A tryptophan beside a pair of cysteines marks this site on a thioredoxin domain-containing protein from Neoptera. The binder is an antibody Fv.

Target: MLWVIKCIWCNPCRLLTPRLESIISESKGKVVLAKVDIDEQADLALDYDVSSVPVLVAIKNGKVLHRLVGLQDTDKLRKWIEDFTSDESKQKVNV

Starting design: VH: EVQLVESGGGLVQPGGSLRLSCAASGFTLSDSIMSWVRQAPGKGPEWVANIIDETDEKHYVDSVKGRFTISRDNAKNSLYLQMNSLRAEDTAVYYCARIDSGYFYFDYWGQGTLVTVSS VL: DIQMTQSPSSLSASVGDRVTVTCRASEFIYKALNWYQQKPGKAPKVLIYAADRLQSGVPSRFSGSGSGTDFTLTISSLQPEDFATYYCQQHRSFTYTFGQGTKLEIK

This is the structural model for those sequences.
């Protein structure tokens, strides 16, 4: 699962979200996007050590595997998502 | 190494125009949020304009809207500020600056170019 | 626009003193707050980002705190090279604003 942590007033989040939605719609269910608004979920920001928005948090079995902070271009996002969702192997990469 | 070099400052009369240039090296300018920041004599910095990464989206401080235009030339790796209808209060050192993509602080600044608007 | 108000406007202190500078945002900015040091004739240099994170190469006597609207920069033991003007800057959106500055003078 991929969380995008954002807020209502976050202009960089406005640009990041469509990029993510486009990439994830092509994943055919391999990655599930959840949008987390820190204005509504302040306790989650503390629990996951969120100090900035936007931030992407890759989560599996309740554990954070990867983070990507800030505004990232579409090519960097696609590569980051592809690298963390590798289809070749279900073998664990240590977290 | 990252370098930003501004040019195009000078003395201009009120109502006049100037075009500032910023040559970037050590990084691809279109991958970054780029800014112009000005500082009037004896005053703090004032952000003037941004141009955003791949989207080319632009933002301006209210006092320059309709008069200033930020732009870039990716082939030349250069940033520009076209300043029209200049006023005395636009007198400042103008810096070209890069914004960190993660935490949005100004991580690199040029040396600045002085713009003086005076009769 | 989000206004950033710094306090005090100027401050005199002795080497070794603990110094505190505050910054207040007119709107909620969470931790979208950076601190800069500027010396005469030079561009500002970032000290603290994300309200409380120390930039690489910045001495550990500098620290930041706060979230929401009220933020603090602290110098735990003032050194002669800390004589400068300090600015906060918000980045909640693509329209940034700086505080008006706090000039730190060493007695």
């Amino acid at each position: 699962m991929l969380w995008v942590i954002k807020c209502i007033w976050c202009n960089p989040c406005r640009l990041l979200t469509p990029r993510l939605e486009s990439i994830i719609s092509e994943s055919k269910g391999k990655v599930v996007l959840a949008k987390v608004d820190i204005d509504e979920q302040a306790d989650l920001a503390l629990d996951y050590d969120v100090s900035s928005v936007p931030v992407l948090v890759a989560i599996k079995n309740g554990k954070v595997l990867h983070r990507l902070v800030g505004l990232q271009d579409t090519d960097k996002l696609r590569k980051w998502i592809e690298d963390f969702t590798s289809d070749e192997s279900k073998q664990k990469v240590n977290v | 190494e990252v370098q930003l070099v501004e040019s195009g400052g000078g003395l201009v009369q009120p109502g006049g125009s100037l075009r500032l240039s910023c040559a970037a090296s050590g990084f691809t300018l279109s991958d970054s949020i780029m800014s112009w920041v000005r500082q009037a004599p004896g005053k703090g910095p004032e952000w003037v304009a941004n141009i955003i990464d791949e989207t080319d989206e632009k933002h301006y401080v209210d006092s320059v809207k309709g008069r200033f235009t930020i732009s870039r030339d990716n082939a030349k790796n250069s940033l520009y500020l076209q300043m029209n209808s200049l006023r005395a209060e636009d007198t400042a050192v103008y810096y070209c600056a890069r914004i960190d993509s993660g935490y949005f602080y100004f991580d690199y600044w040029g040396q600045g170019t002085l713009v003086t608007v005076s009769s | 626009d989000i206004q950033m108000t710094q306090s005090p406007s100027s401050l005199s202190a002795s080497v070794g003193d603990r110094v505190t500078v505050t910054c207040r945002a007119s709107e909620f900015i969470y931790k979208a707050l950076n601190w800069y040091q500027q010396k005469p004739g030079k561009a500002p240099k970032v000290l603290i980002y994300a309200a409380d994170r120390l930039q690489s190469g910045v001495p550990s006597r500098f620290s930041g705190s706060g979230s929401g609207t009220d933020f603090t920069l602290t110098i735990s033991s003032l050194q002669p090279e800390d004589f400068a003007t300090y600015y906060c800057q918000q980045h909640r959106s693509f329209t940034y604003t700086f505080g008006q500055g706090t000039k730190l003078e060493i007695k």

Structures and outcomes are computed, not measured, with each effect judged by comparing predicted interfaces. Numbering is sequential along each chain. Binder residues are marked VH or VL, and all others are the target's.

## Candidate 1

Problem: Would VH Glu57Gly, VH Ser101Leu, VH Phe104Ser and VL Lys31Met be preferred over the starting design?

Solution: No, predicted binding is far worse. No reliable pose emerges. Likely costs include VH Glu57's salt bridge to Arg14 and the CDR-H3 ring of VH Phe104, which covers Pro12, Pro54, Gly70 and Leu71.

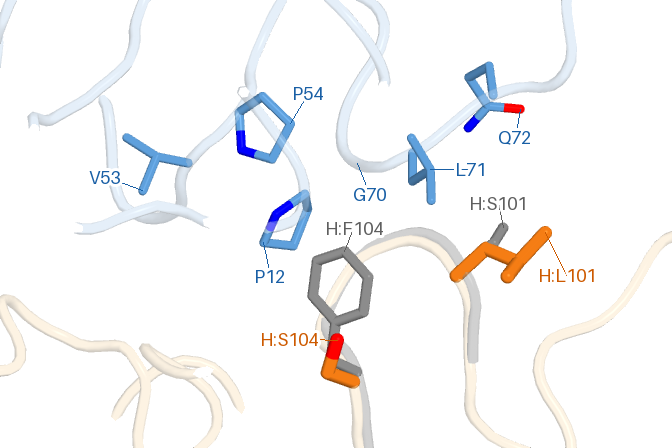
VH Ser101Leu and Phe104Ser overlaid on the earlier pose near Pro12, Pro54 and Leu71, with old side chains gray, new ones orange and target residues blue. Dashes in these pictures mark polar contacts in a single prediction; only those that persist from model to model count as bonds in the text.

## Candidate 2

Problem: Are VH Asp31Ser and VL Lys31Arg likely to harm binding?

Solution: No, they are predicted to help, and both carry forward. In CDR-H1, serine removes a negative charge near Asp73. In CDR-L1, arginine keeps lysine's contact with Ser51 and adds a hydrogen bond to its backbone. Either could explain the gain.

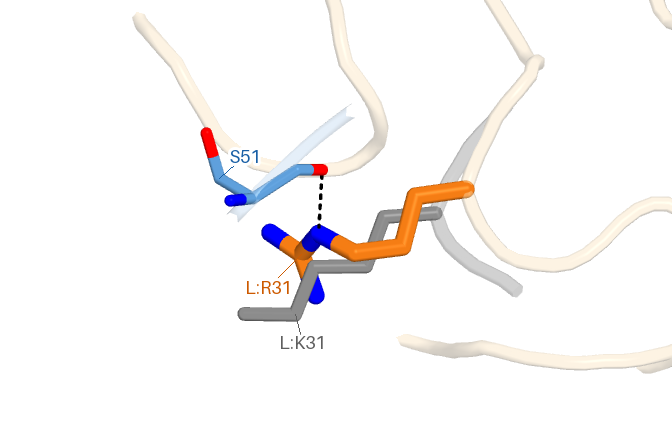
VL Lys31Arg beside Ser51.

## Candidate 3

Problem: The budget covers only improvements. Do VH Ser101Gly and VL Phe94Tyr qualify?

Solution: They don't; predicted binding falls sharply. VH Ser101 pairs backbone to backbone with Leu71, while VL Phe94 in CDR-L3 touches Asn11, Pro12, Leu15 and Leu71. Glycine may loosen CDR-H3, but without a dependable pose the cause stays open.

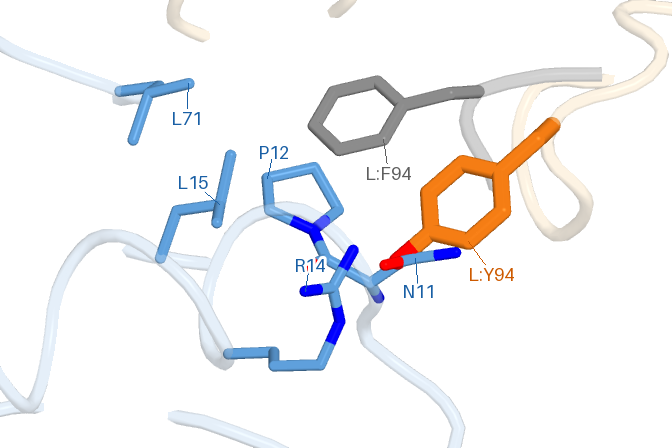
VL Phe94Tyr overlaid on the earlier pose near Pro12 and Leu15.

## Candidate 4

Problem: Are VH Tyr103Asp and VL Ile29Trp likely to reinforce the interaction?

Solution: No, the prediction is a severe weakening. The pose becomes uncertain. Aspartate puts a charge where a ring rested on Ser52 and Val69, and tryptophan adds bulk where isoleucine only grazed Trp9.

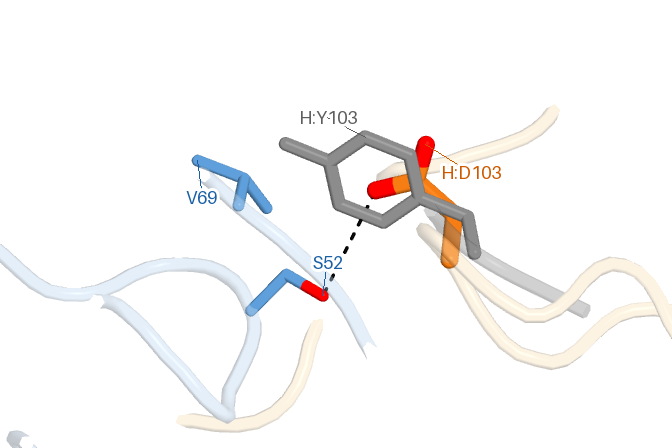
VH Tyr103Asp beside Ser52 and Val69.

## Candidate 5

Problem: Does VH Glu57Thr with VL Phe94Met outperform the best design so far?

Solution: No, it is predicted to underperform badly. It finds no settled pose. Threonine cannot form the salt bridge to Arg14, and methionine lacks a flat ring to lay against Pro12.

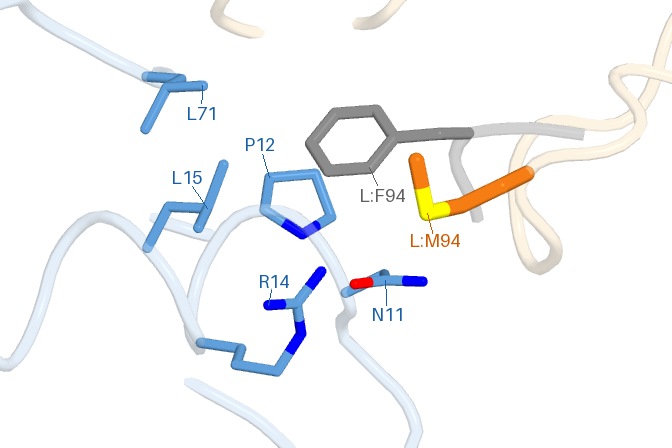
VL Phe94Met overlaid on the earlier pose near Pro12 and Leu15.

## Candidate 6

Problem: What do VL Arg53Ser and VL Ser93Leu do to predicted binding?

Solution: Decline. The shorter VL Ser53 in CDR-L2 loses the hydrogen bond to Ser51, and VL Leu93 touches Pro12 instead of Asn11. VL Phe28 and VL Tyr30 leave Trp9, and VH Phe104 leaves Pro12. New polar contacts, including a salt bridge from VL Arg92 to Asp39, apparently fail to compensate.

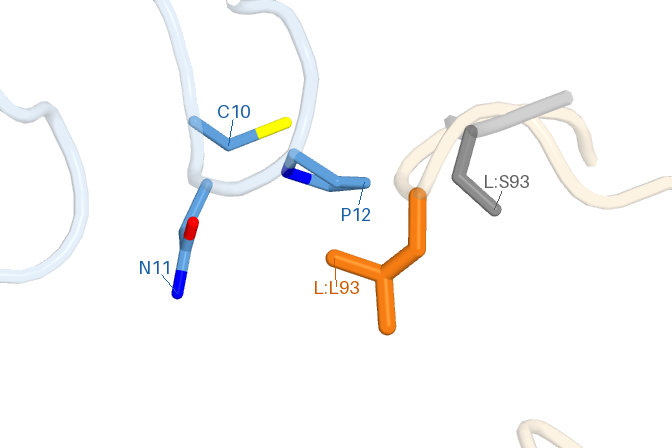
VL Ser93Leu near Asn11 and Pro12, with the old binder overlaid on the new pose.

## Candidate 7

Problem: Would VH Thr55Ser, VH Phe104Val, VL Arg92Lys and VL Phe94Pro be preferred over the best design so far?

Solution: No, expected binding is much poorer. The complex cannot be placed reliably. Both rings on Pro12 disappear, probably costing more than trimming VH Thr55, which only brushed Arg19. Lysine also lacks the flat arginine tip that could suit Trp9.

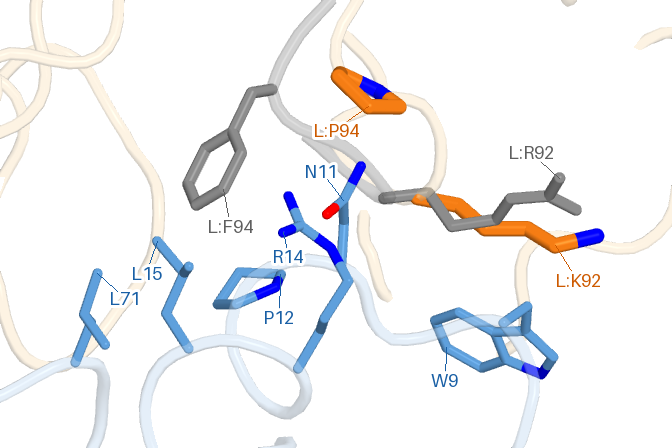
VL Phe94Pro and Arg92Lys overlaid on the earlier pose near Trp9 and Pro12.

## Candidate 8

Problem: Are VH Asp53Val, VH Tyr103Gln, VL Phe28Met and VL Arg31Tyr likely to be harmful?

Solution: Yes, predicted harm is large. No trustworthy pose remains. In order, they replace a salt bridge partner of Arg19, the ring on Val69, a ring on Trp9 and a hydrogen bond donor to Ser51.

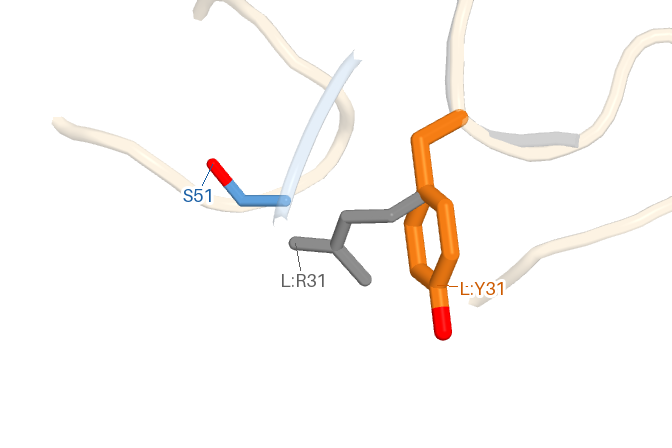
VL Arg31Tyr overlaid on the earlier pose beside Ser51.

## Candidate 9

Problem: Do VH Ile52Arg and VL Ser93Lys earn a place in an improvements-only budget?

Solution: They don't; computed binding drops steeply. The pose is unresolved. Long, positive side chains replace an isoleucine skimming Leu15 and Leu71 and a serine on Asn11, perhaps clashing with a helix that already carries Arg14 and Arg19.

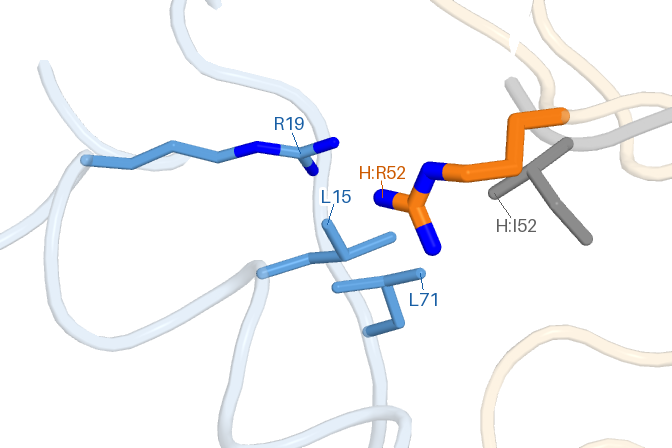
VH Ile52Arg overlaid on the earlier pose near Leu15, Arg19 and Leu71.

## Candidate 10

Problem: Would VH Ser31Asp, VH Thr55Ala, VH Ser101Leu and VL Ser93Asp reinforce the interaction?

Solution: No, they are predicted to undermine it. VH Ala55 meets Leu15, VH Leu101 keeps the backbone bond to Leu71, and VL Asp93 makes a backbone hydrogen bond with Asn11. The likeliest cost is VH Asp31 restoring repulsion with Asp73.

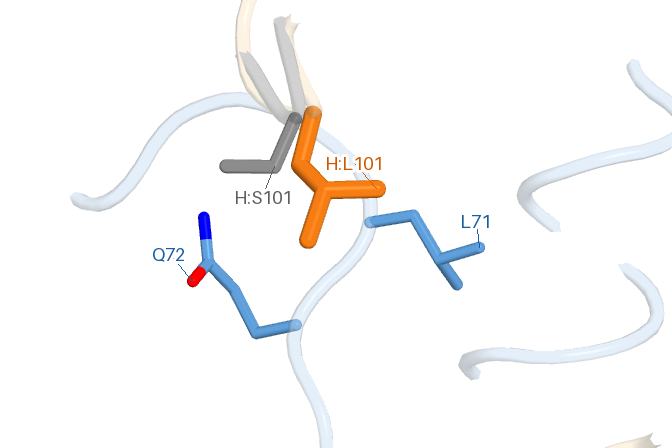
VH Ser101Leu beside Leu71 and Gln72.

## Candidate 11

Problem: Does VH Glu54Asp with VH Ser101His outperform the best design so far?

Solution: No, it underperforms in the prediction. Aspartate, one carbon shorter, loses this CDR-H2 position's salt bridge to Arg19 and hydrogen bonds to Thr74. VH Phe104 also leaves Gly70. These losses seem to outweigh histidine's extra hydrogen bond to the Leu71 backbone.

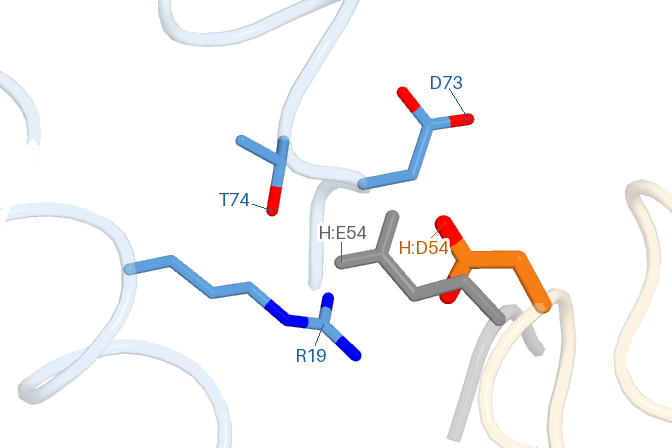
VH Glu54Asp near Arg19, Asp73 and Thr74.

## Candidate 12

Problem: What word sums up the predicted effect of VH Tyr103Gln, VL Tyr30Phe, VL Ala50Tyr and VL Ser93Glu?

Solution: Decline, and a large one. No clear pose forms. The ring on Val69 goes, as does the VL Tyr30 hydroxyl that presumably bonds to the Val50 backbone. Bulk arrives near Ser51 and charge near Asn11.

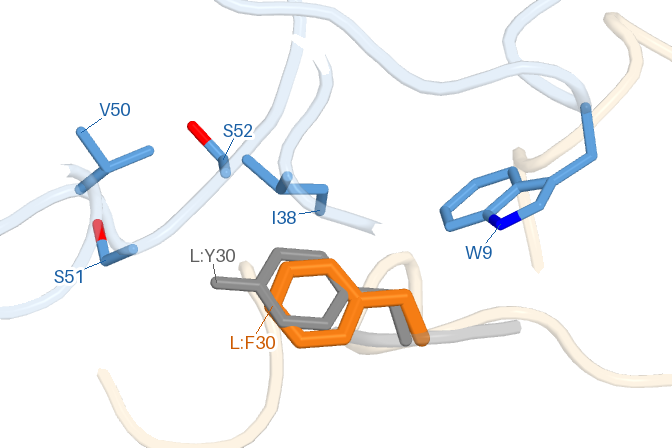
VL Tyr30Phe overlaid on the earlier pose near Trp9, Ile38 and Val50.

## Candidate 13

Problem: Would VH Tyr103Phe with VH Phe104Ile be preferred over the best design so far?

Solution: No, modelled binding is far weaker. Even these mild swaps leave the pose in doubt. One removes a hydroxyl near Ser52 and the other a ring against Pro12 and Pro54, suggesting that hydrophobicity alone is not enough.

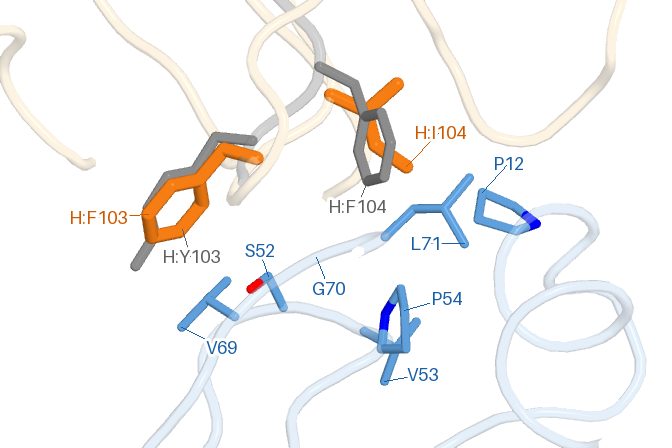
VH Tyr103Phe and Phe104Ile overlaid on the earlier pose near Pro12, Pro54 and Val69.

## Candidate 14

Problem: Are VH Thr55Ser, VL Tyr30Arg, VL Arg31Gln and VL Ser93Asp likely to harm binding?

Solution: No, they are predicted to be beneficial, and all carry forward. VL Arg30 trades tyrosine's contacts with Trp9, Ile38 and Val50 for a salt bridge to Asp39, a plausible source of the gain. VL Gln31 stays on Ser51, with a backbone hydrogen bond now involving Ser52. VH Ser55 makes only glancing contact, and VL Asp93 leaves Asn11. Elsewhere, VH Ser31 bonds to Asp73, and the rings of VH Tyr103 and VH Phe104 shift onto Val53.

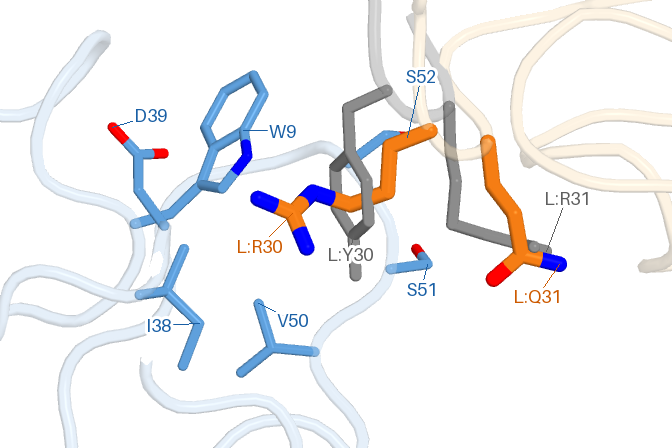
VL Tyr30Arg and Arg31Gln near Trp9, Asp39, Ser51 and Ser52.

## Candidate 15

Problem: With funds only for improvements, do VH Glu54Asp, VH Ser101Ala, VH Phe104Met and VL Arg53Gln qualify?

Solution: They don't; predicted binding plunges. There is no convincing pose. The acid facing Arg19 shortens, the serine by Leu71 loses its hydroxyl, the ring on Pro54 goes, and glutamine cannot keep VL Arg53's salt bridge, now with Asp49.

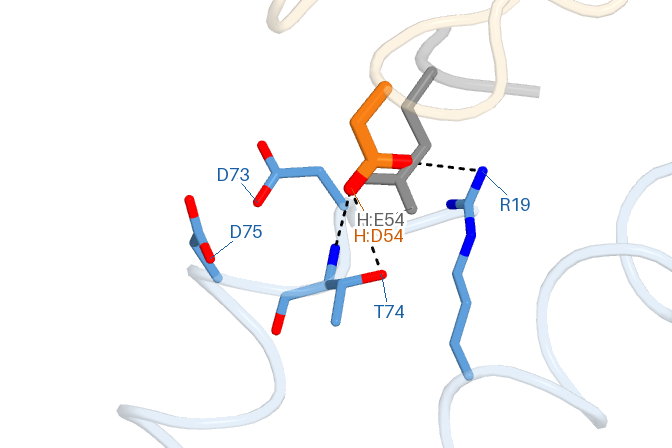
VH Glu54Asp near Arg19, Asp73 and Thr74.

## Candidate 16

Problem: Are VL Ala50Leu and VL Phe94Tyr likely to reinforce the interaction?

Solution: Yes, reinforcement is predicted, and both carry forward. Leucine reaches Ser52, where alanine only grazed Ser51. Tyrosine keeps Pro12, exchanges Leu15 for Trp9 and Cys10, and bonds to the Val53 backbone, presumably through its hydroxyl. VH Ile52 and VH Glu57 now cover Leu15, though VH Ser31 loses its bond to Asp73. The same tyrosine appeared in Candidate 3, so that setback probably reflects VH Ser101Gly or the different surrounding residues.

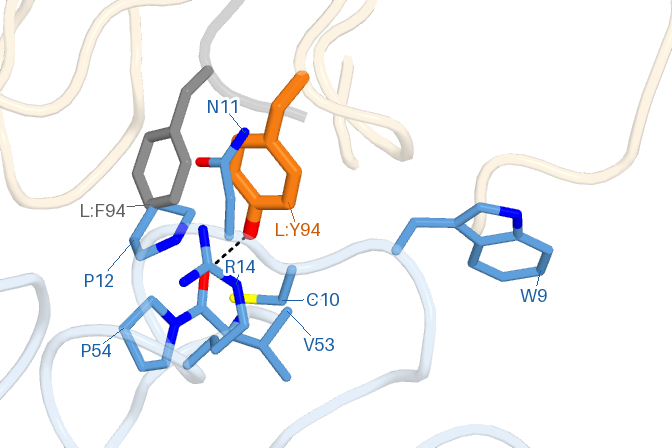
VL Phe94Tyr near Trp9, Cys10, Pro12 and Val53.

## Candidate 17

Problem: Does VH Tyr103Lys with VH Phe104Val outperform the best design so far?

Solution: No, it is expected to fall far short. Its placement is unreliable. Flexible, charged lysine probably substitutes poorly for the ring on Ser52 and Val69, and valine may be too small to span Pro12 and Pro54.

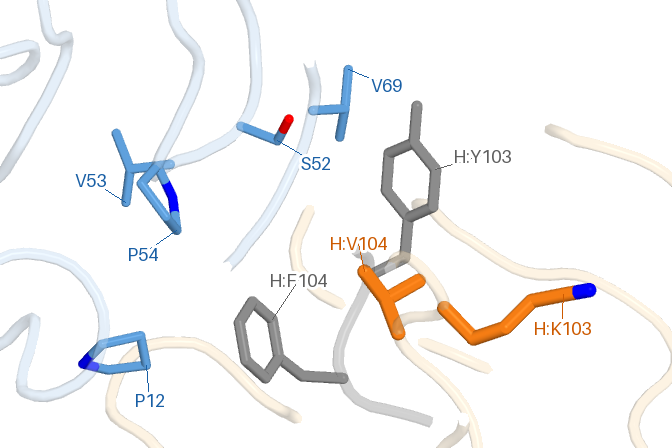
VH Tyr103Lys and Phe104Val overlaid on the earlier pose near Pro12, Pro54 and Val69.

## Candidate 18

Problem: What is predicted for VH Glu54Asp, VL Arg30His, VL Gln31Lys and VL Tyr94Phe?

Solution: Decline, by a wide margin. The pose shifts. VL His30 rests on Trp9 without the Asp39 salt bridge, VL Lys31 makes no lasting contact, and VL Phe94 returns to Asn11 and Leu15, losing the Val53 bond. VH Asp54 keeps the Arg19 bridge this time but loses the bond to Thr74's side chain. No single mutation can be blamed.

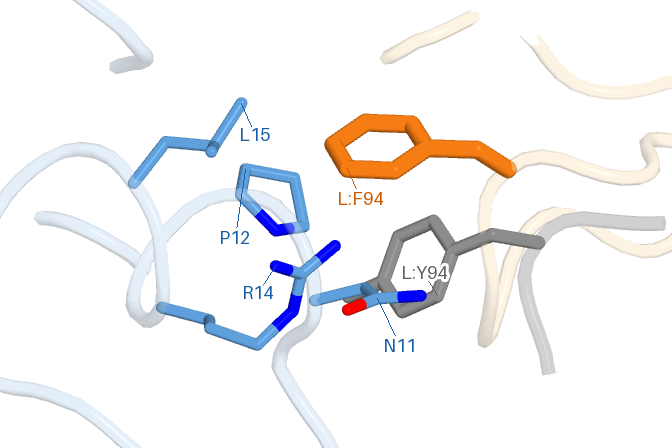
VL Tyr94Phe near Asn11, Pro12 and Leu15, with the old binder overlaid on the new pose.

## The final design

Candidate 16 is best overall, predicted to bind far better than the start, with moderate confidence in its interface. It carries VH Asp31Ser and Thr55Ser, plus VL Tyr30Arg, Lys31Gln, Ala50Leu, Ser93Asp and Phe94Tyr.

Final design: VH: EVQLVESGGGLVQPGGSLRLSCAASGFTLSSSIMSWVRQAPGKGPEWVANIIDESDEKHYVDSVKGRFTISRDNAKNSLYLQMNSLRAEDTAVYYCARIDSGYFYFDYWGQGTLVTVSS VL: DIQMTQSPSSLSASVGDRVTVTCRASEFIRQALNWYQQKPGKAPKVLIYLADRLQSGVPSRFSGSGSGTDFTLTISSLQPEDFATYYCQQHRDYTYTFGQGTKLEIK

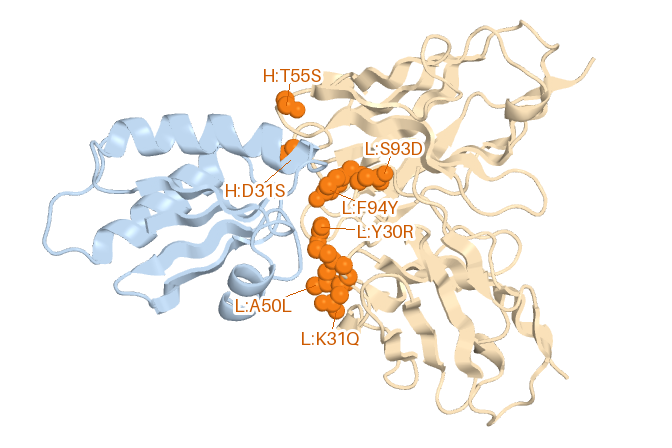
The final complex, target pale blue and binder pale orange, with side chains changed from the start as orange spheres.

## What this target wants

The predictions favor aromatic rings at the center: VH Tyr103 on Ser52 and Val69, VH Phe104 on Pro12 and Pro54, and VL Tyr94 against Trp9, Cys10 and Pro12, bonded to the Val53 backbone. VH Ser101 pairs with the Leu71 backbone, and VL Leu50 fills space beside Ser52.

Around these, they favor complementary charges: VH Asp53 and Glu54 for Arg19, VH Glu57 for Arg14, and VL Arg30 for Asp39.

Since mutations came in groups, each warning is an inference. The predictions argue against replacing either VH Tyr103 or Phe104, shortening VH Glu54, placing an acid at VH position 31 near Asp73, and adding long positive side chains beside Asn11 and Leu15.